Substitutions in a nanobody designed against a bacterial cold-shock protein

The target, a bacterial cold-shock protein, had the sequence: MQEGIVKFFNEEKGFGFIVPENGHDDIFVHVSGLISTDIRERDKVTFQTQSGKKGMNAVNVQKINVI

The nanobody began with the sequence: DVQLVESGGGLVQAGGSLGLSCAASGTIGRLIGAGWYRQAPGKQREMVATSIDEDETLYADSAKGRFTISRDNAKNTVYLQMNSLKPEDTAVYYCNYVFLTSSGRFVRYWGQGTQVTVSS

Modelled complex:
């Protein structure tokens, strides 16, 4: 389980990118990888990574409460 | 509205197999993705397998080599073949469909879940 910040999410195309907290490269997220109803730029999220045919995908993406 | 009907769950001994299916009745746009998730008591829901745009398939590490997702687009149905089942696979399994509606919104539908119980 990793944490990151949503860089952007294009609601019309159904994808975006997450900036991981660990400083690694941005991670692609498809709308089908969301657990949360939606995400948007600057949301803090938890996620896991999964290798796919086209590269790394963020999956199990959930917004987290800011404490 | 779209209704998702899961079937195929049940009780099976460790090492056994089950096939799950999830049929969508109706449609409200273009199907973008379909997949299977599971939730065990006291745990968060997690992806098991998902099929995106018919040419991308993702599996959780716990499912690779044992589970296979497939789709029958003519029947608007997604399947999960689960082999070599372990007690830790015990969970409620949910299917999930993602549609892009004519108004440009993504809508996700969840099934009600089907229980899979793997006994030793």

Residues are numbered sequentially along each chain, not by an antibody scheme. All structures were computed, and the binding outcomes were predictions drawn from them rather than measurements.

The site spanned the target's loop around Glu11, a short helix at Val31 to Gly33 with the loop after it, and the stretch from Gln50 to Gln62. The binder's CDR3 lay against the first two regions, while CDR2 reached the target's His30, Lys53 and Asn57. Framework residues also took part, with the binder's Tyr37 on the target's Ile35 and its Met47 on Val59. Each mutant was compared with the parent sequence, the best design up to that point.

I52R, in CDR2, was predicted to benefit binding. Ile52 had simply rested against the target's His30. Arginine kept that contact and added hydrogen bonds to His30 and Asn57, suggesting that this polar patch suited a long hydrogen-bond donor. Nearby, the binder's Glu54 gained a salt bridge to the target's Lys54 and a backbone hydrogen bond to Lys53, although binder Glu56 left target Gly52. The mutant became the parent sequence.

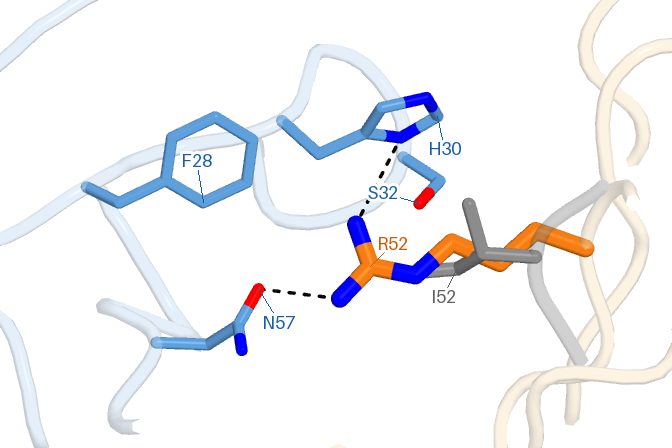
I52R is shown with the old side chain in gray, the new one in orange, and target residues Phe28, His30, Ser32 and Asn57 in blue. Dashes in these pictures mark polar contacts in a single prediction; some don't hold up in repeat predictions, and the text doesn't count them.

With I32R, in CDR1, the modelled interface was about as good as the parent's. Ile32 had only grazed the target's His30, and arginine found no lasting partner. The binder's Glu54 and Glu56 lost their contacts with target Lys53, at no evident cost. Ile32 was retained.

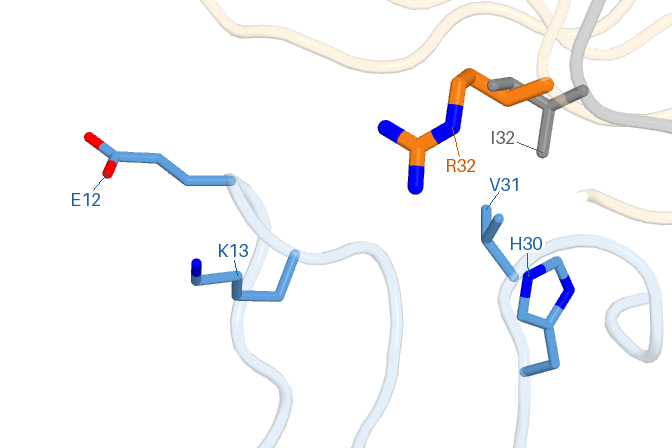
I32R is shown with target residues Glu12, Lys13, His30 and Val31.

The CDR2 mutant D55N gave no change in predicted affinity. Asp55 had no persistent contact, and asparagine only brushed the target's Lys53, so the charge removed had probably contributed little. The parent was unchanged.

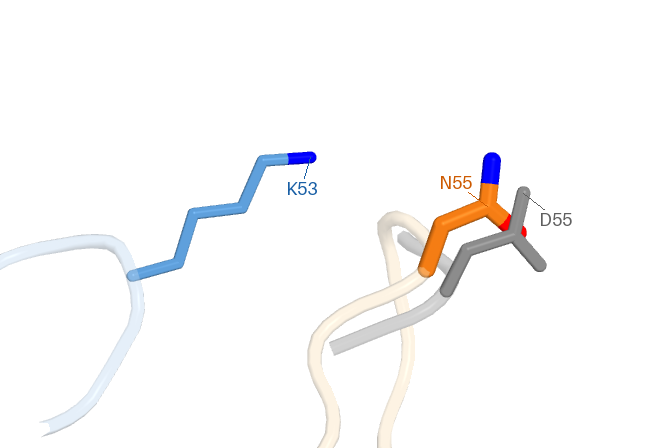
D55N is shown with the target's Lys53.

After F106I, in CDR3, the binder was expected to match the parent in affinity. Phe106 had covered the target's Glu11, Lys13, Gly14 and Val31, whereas the smaller isoleucine reached only the last two. The CDR2 contacts with target Lys53 also disappeared. The ring's broad coverage thus seemed dispensable, but the substitution was not adopted.

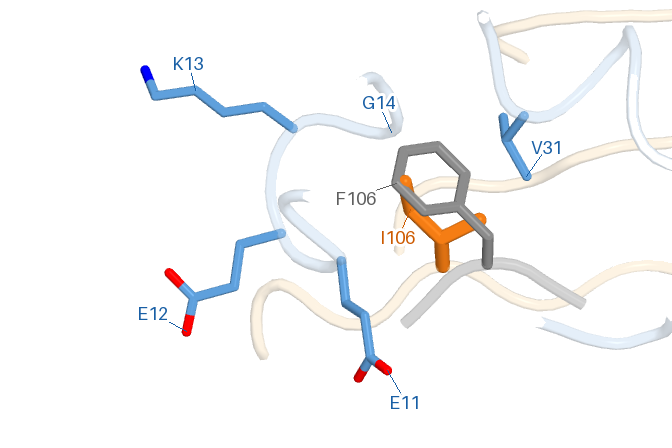
F106I is shown with target residues Glu11 to Gly14 and Val31.

For predicted binding, Y59F in CDR2 was inconsequential. Tyr59 had hydrogen-bonded to the target's Gln50 through its own backbone, and phenylalanine kept only a marginal contact there. Neither that bond nor the tyrosine hydroxyl appeared essential. Tyr59 stayed.

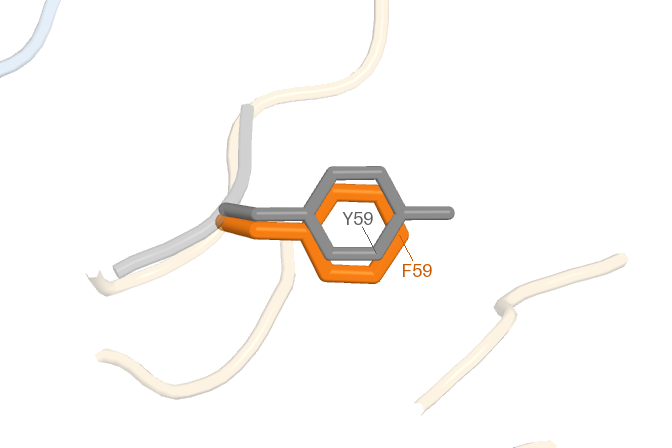
Y59F is shown with no target residue near enough to be drawn.

L58Q, also in CDR2, gave a modelled interface far worse than the parent's. Leu58 had lain against the target's Asn57. The mutant could not be placed on the target with confidence, so its contacts offered no explanation. One possibility was that the nonpolar leucine shielded a surface on which glutamine could not satisfy its amide. The mutant was discarded.

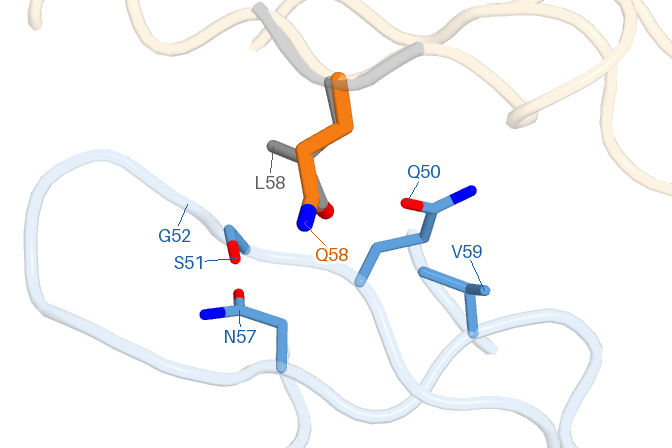
L58Q is shown with target residues Gln50, Ser51, Gly52, Asn57 and Val59.

The CDR3 mutant R105T left predicted affinity about where it was. Neither arginine nor the small, uncharged threonine held a contact with the target, and the parent was kept.

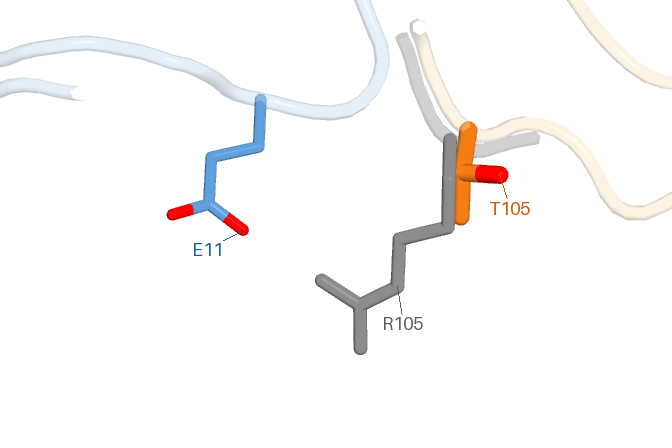
R105T is shown with the target's Glu11.

After R105H, the expected affinity was again on a par with the parent's. Histidine likewise stayed unengaged. With three quite different side chains performing alike, position 105 appeared to contribute little to the interface, and arginine remained.

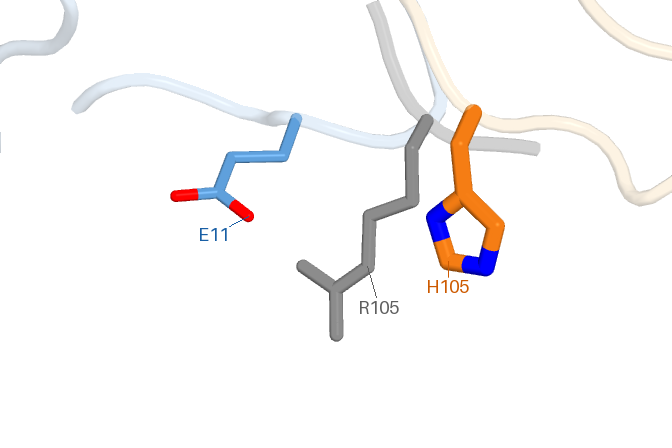
R105H is shown with the target's Glu11.

F106N was predicted to be beneficial. In place of the ring's broad contact, Asn106 concentrated on the target's Glu11, lying against it and forming two hydrogen bonds, one through its own backbone and one from its side chain to the Glu11 backbone. An amide can pair with exposed main chain in a way that phenylalanine and isoleucine cannot, which may explain the gain.

Contacts shifted elsewhere too. The binder's Ile32 and Thr50 met the target's Val31 and Ser32, respectively, and binder Tyr37 bonded to the backbone of target Leu34, while the CDR2 contacts with target Lys53 were lost. The parent sequence was now I52R+F106N.

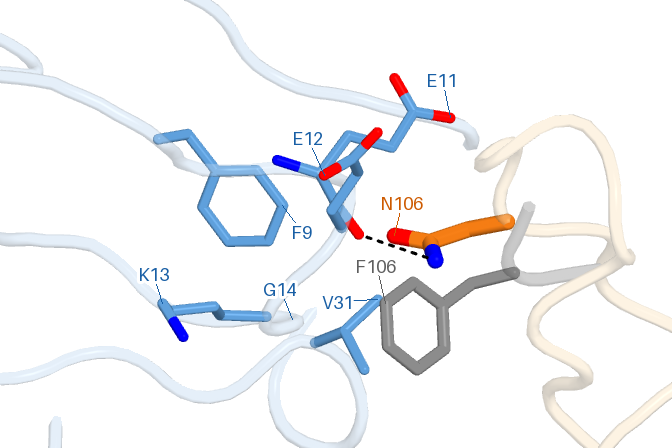
F106N is shown with target residues Phe9, Glu11 to Gly14 and Val31.

With N106L, the modelled interface was worse than that of the new parent. Leucine touched the target's Glu11 and Val31, but both hydrogen bonds to Glu11 were gone. The binder's Arg108 moved from the target's Val31 backbone to Leu34 and Ser36, and binder Tyr37 and Lys64 lost bonds to the backbones of target Leu34 and Ser51. Since leucine and asparagine are similar in size, polarity seemed to matter more than bulk. Asn106 was kept.

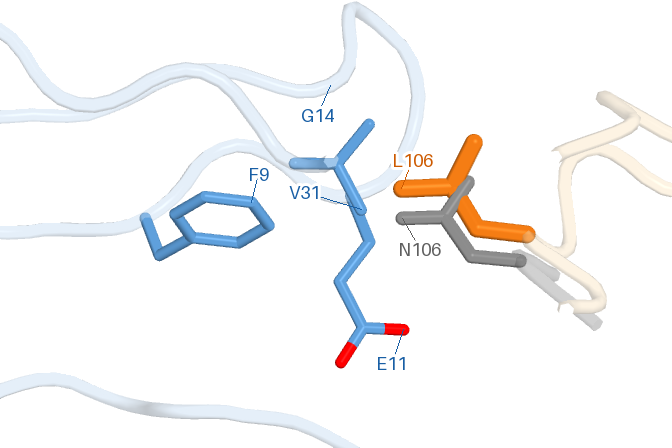
N106L is shown with target residues Phe9, Glu11, Gly14 and Val31.

The CDR3 mutant R108Y showed a large loss in predicted affinity. Arg108 had donated a hydrogen bond to the backbone of the target's Val31. Tyrosine lay against Val31 and Thr37 without replacing that bond, and binder Tyr37 lost its bond to target Leu34. The flexible guanidinium side chain was probably better able to reach backbone carbonyls around the helix than a rigid ring. Arg108 was retained.

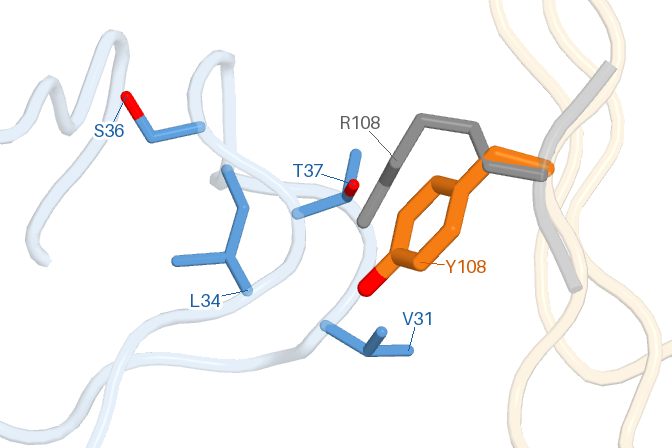
R108Y is shown with target residues Val31, Leu34, Ser36 and Thr37.

After L100M, in CDR3, the binder was expected to lose affinity. Both side chains rested on the target's Glu12, so the local contact did not explain the result. Farther away, binder Arg108 gained contacts with target Leu34, but Tyr37, Thr50 and Lys64 of the binder lost theirs with the target's Leu34, Ser32 and Ser51, respectively. Branched leucine may have held the loop in a more favorable position, and it was kept.

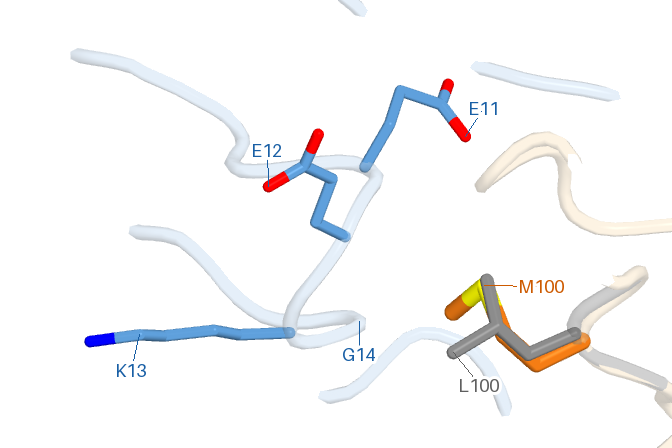
L100M is shown with target residues Glu11 to Gly14.

For binding to the target, G104K in CDR3 was computed to be beneficial. Gly104 had made only glancing contact with the target's Glu11 and Glu12. Lysine lay along Glu12 and formed a salt bridge with it, and binder Arg108 added a hydrogen bond to the backbone of target Leu34. The gain plausibly came from placing a positive charge within reach of this acidic loop. The parent sequence became I52R+F106N+G104K.

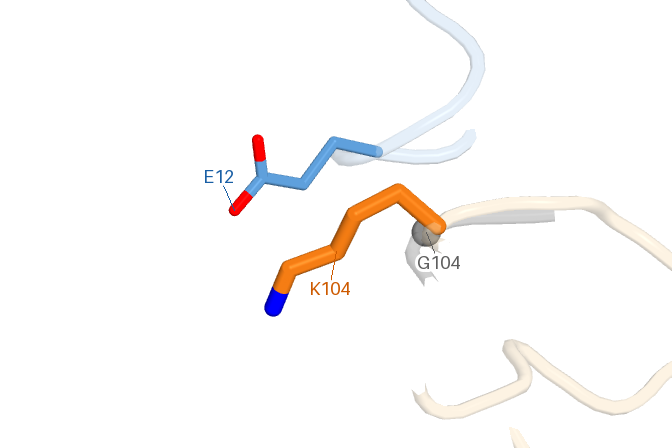
G104K is shown with the target's Glu12.

A34V, in CDR1, gave a modelled interface comparable to the parent's. Neither alanine nor valine engaged the target, and the loss of the bond from binder Lys64 to the backbone of target Ser51 carried no apparent penalty. Ala34 stayed.

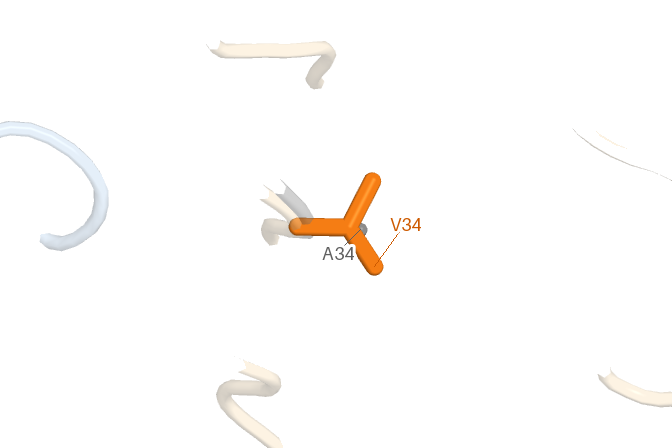
A34V is shown with no target residue near enough to be drawn.

The CDR1 mutant R30Y lost predicted affinity. Arg30 had been at the edge of contact with the target's Glu12, and tyrosine made no sustained contact. So small a change hardly explained the loss, although arginine may have offered a longer-range attraction to the acidic loop. The substitution was not carried forward.

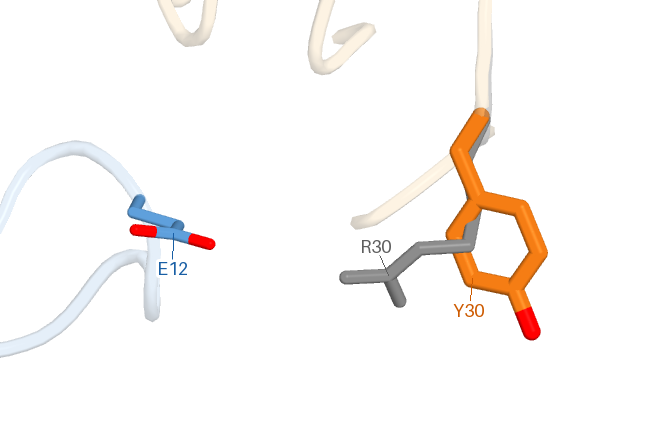
R30Y is shown with the target's Glu12.

After N106F, which restored the original residue, the binder was expected to bind far more weakly than the parent. Phenylalanine spread over the target's Glu11 to Gly14 and Val31 but made neither hydrogen bond to Glu11. The binder's Glu54 and Glu56 regained bonds to target Lys53, and Glu54 paired with Lys54. Meanwhile, the contacts that binder Ile32, Tyr37 and Thr50 had gained with F106N vanished. Wider coverage apparently could not replace the amide's specific bonds, and Asn106 was kept.

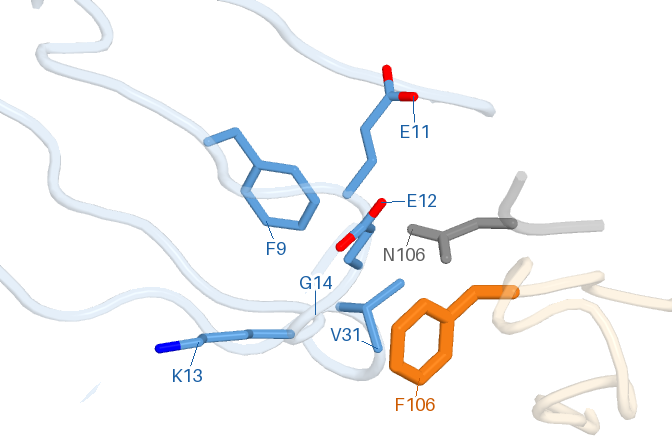
N106F is shown with target residues Phe9, Glu11 to Gly14 and Val31.

The best design was therefore I52R+F106N+G104K. Its interface was modelled with confidence, and it was predicted to bind far better than the starting nanobody.

Its sequence was: DVQLVESGGGLVQAGGSLGLSCAASGTIGRLIGAGWYRQAPGKQREMVATSRDEDETLYADSAKGRFTISRDNAKNTVYLQMNSLKPEDTAVYYCNYVFLTSSKRNVRYWGQGTQVTVSS

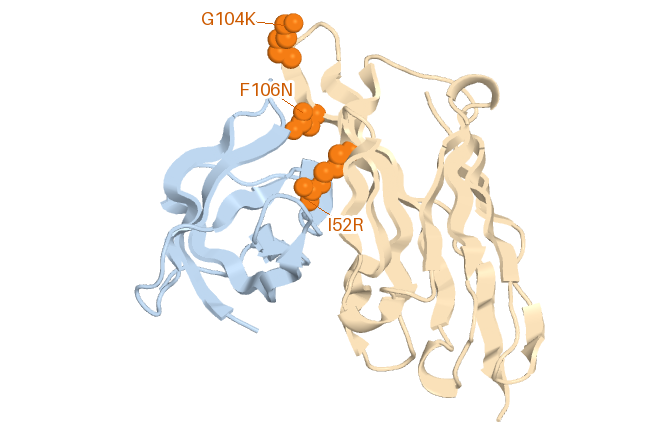
The final complex is shown with the target in pale blue, the binder in pale orange and the substituted side chains as orange spheres.

Against this target, the predictions favored well-placed polar side chains. At the target's acidic loop, these were a small amide at binder position 106 to bond with Glu11 and a lysine at 104 to pair with Glu12. Around the target's helix, they were arginine at 52, reaching Ser32 and Asn57 while resting on His30, and arginine at 108, bonding to the backbones of Val31 and Leu34. Leucine was preferred at binder position 58, against the target's Gln50 and Asn57, and at 100, against Glu12. The binder's Tyr37, Met47 and Asp61 supplied framework contacts but were never varied.

The predictions disfavored hydrophobic replacements for the binder's Asn106, tyrosine in place of Arg108 or Arg30, glutamine at 58 and methionine at 100. Binder positions 32, 34, 55, 59 and 105 tolerated the substitutions tried without benefiting from them.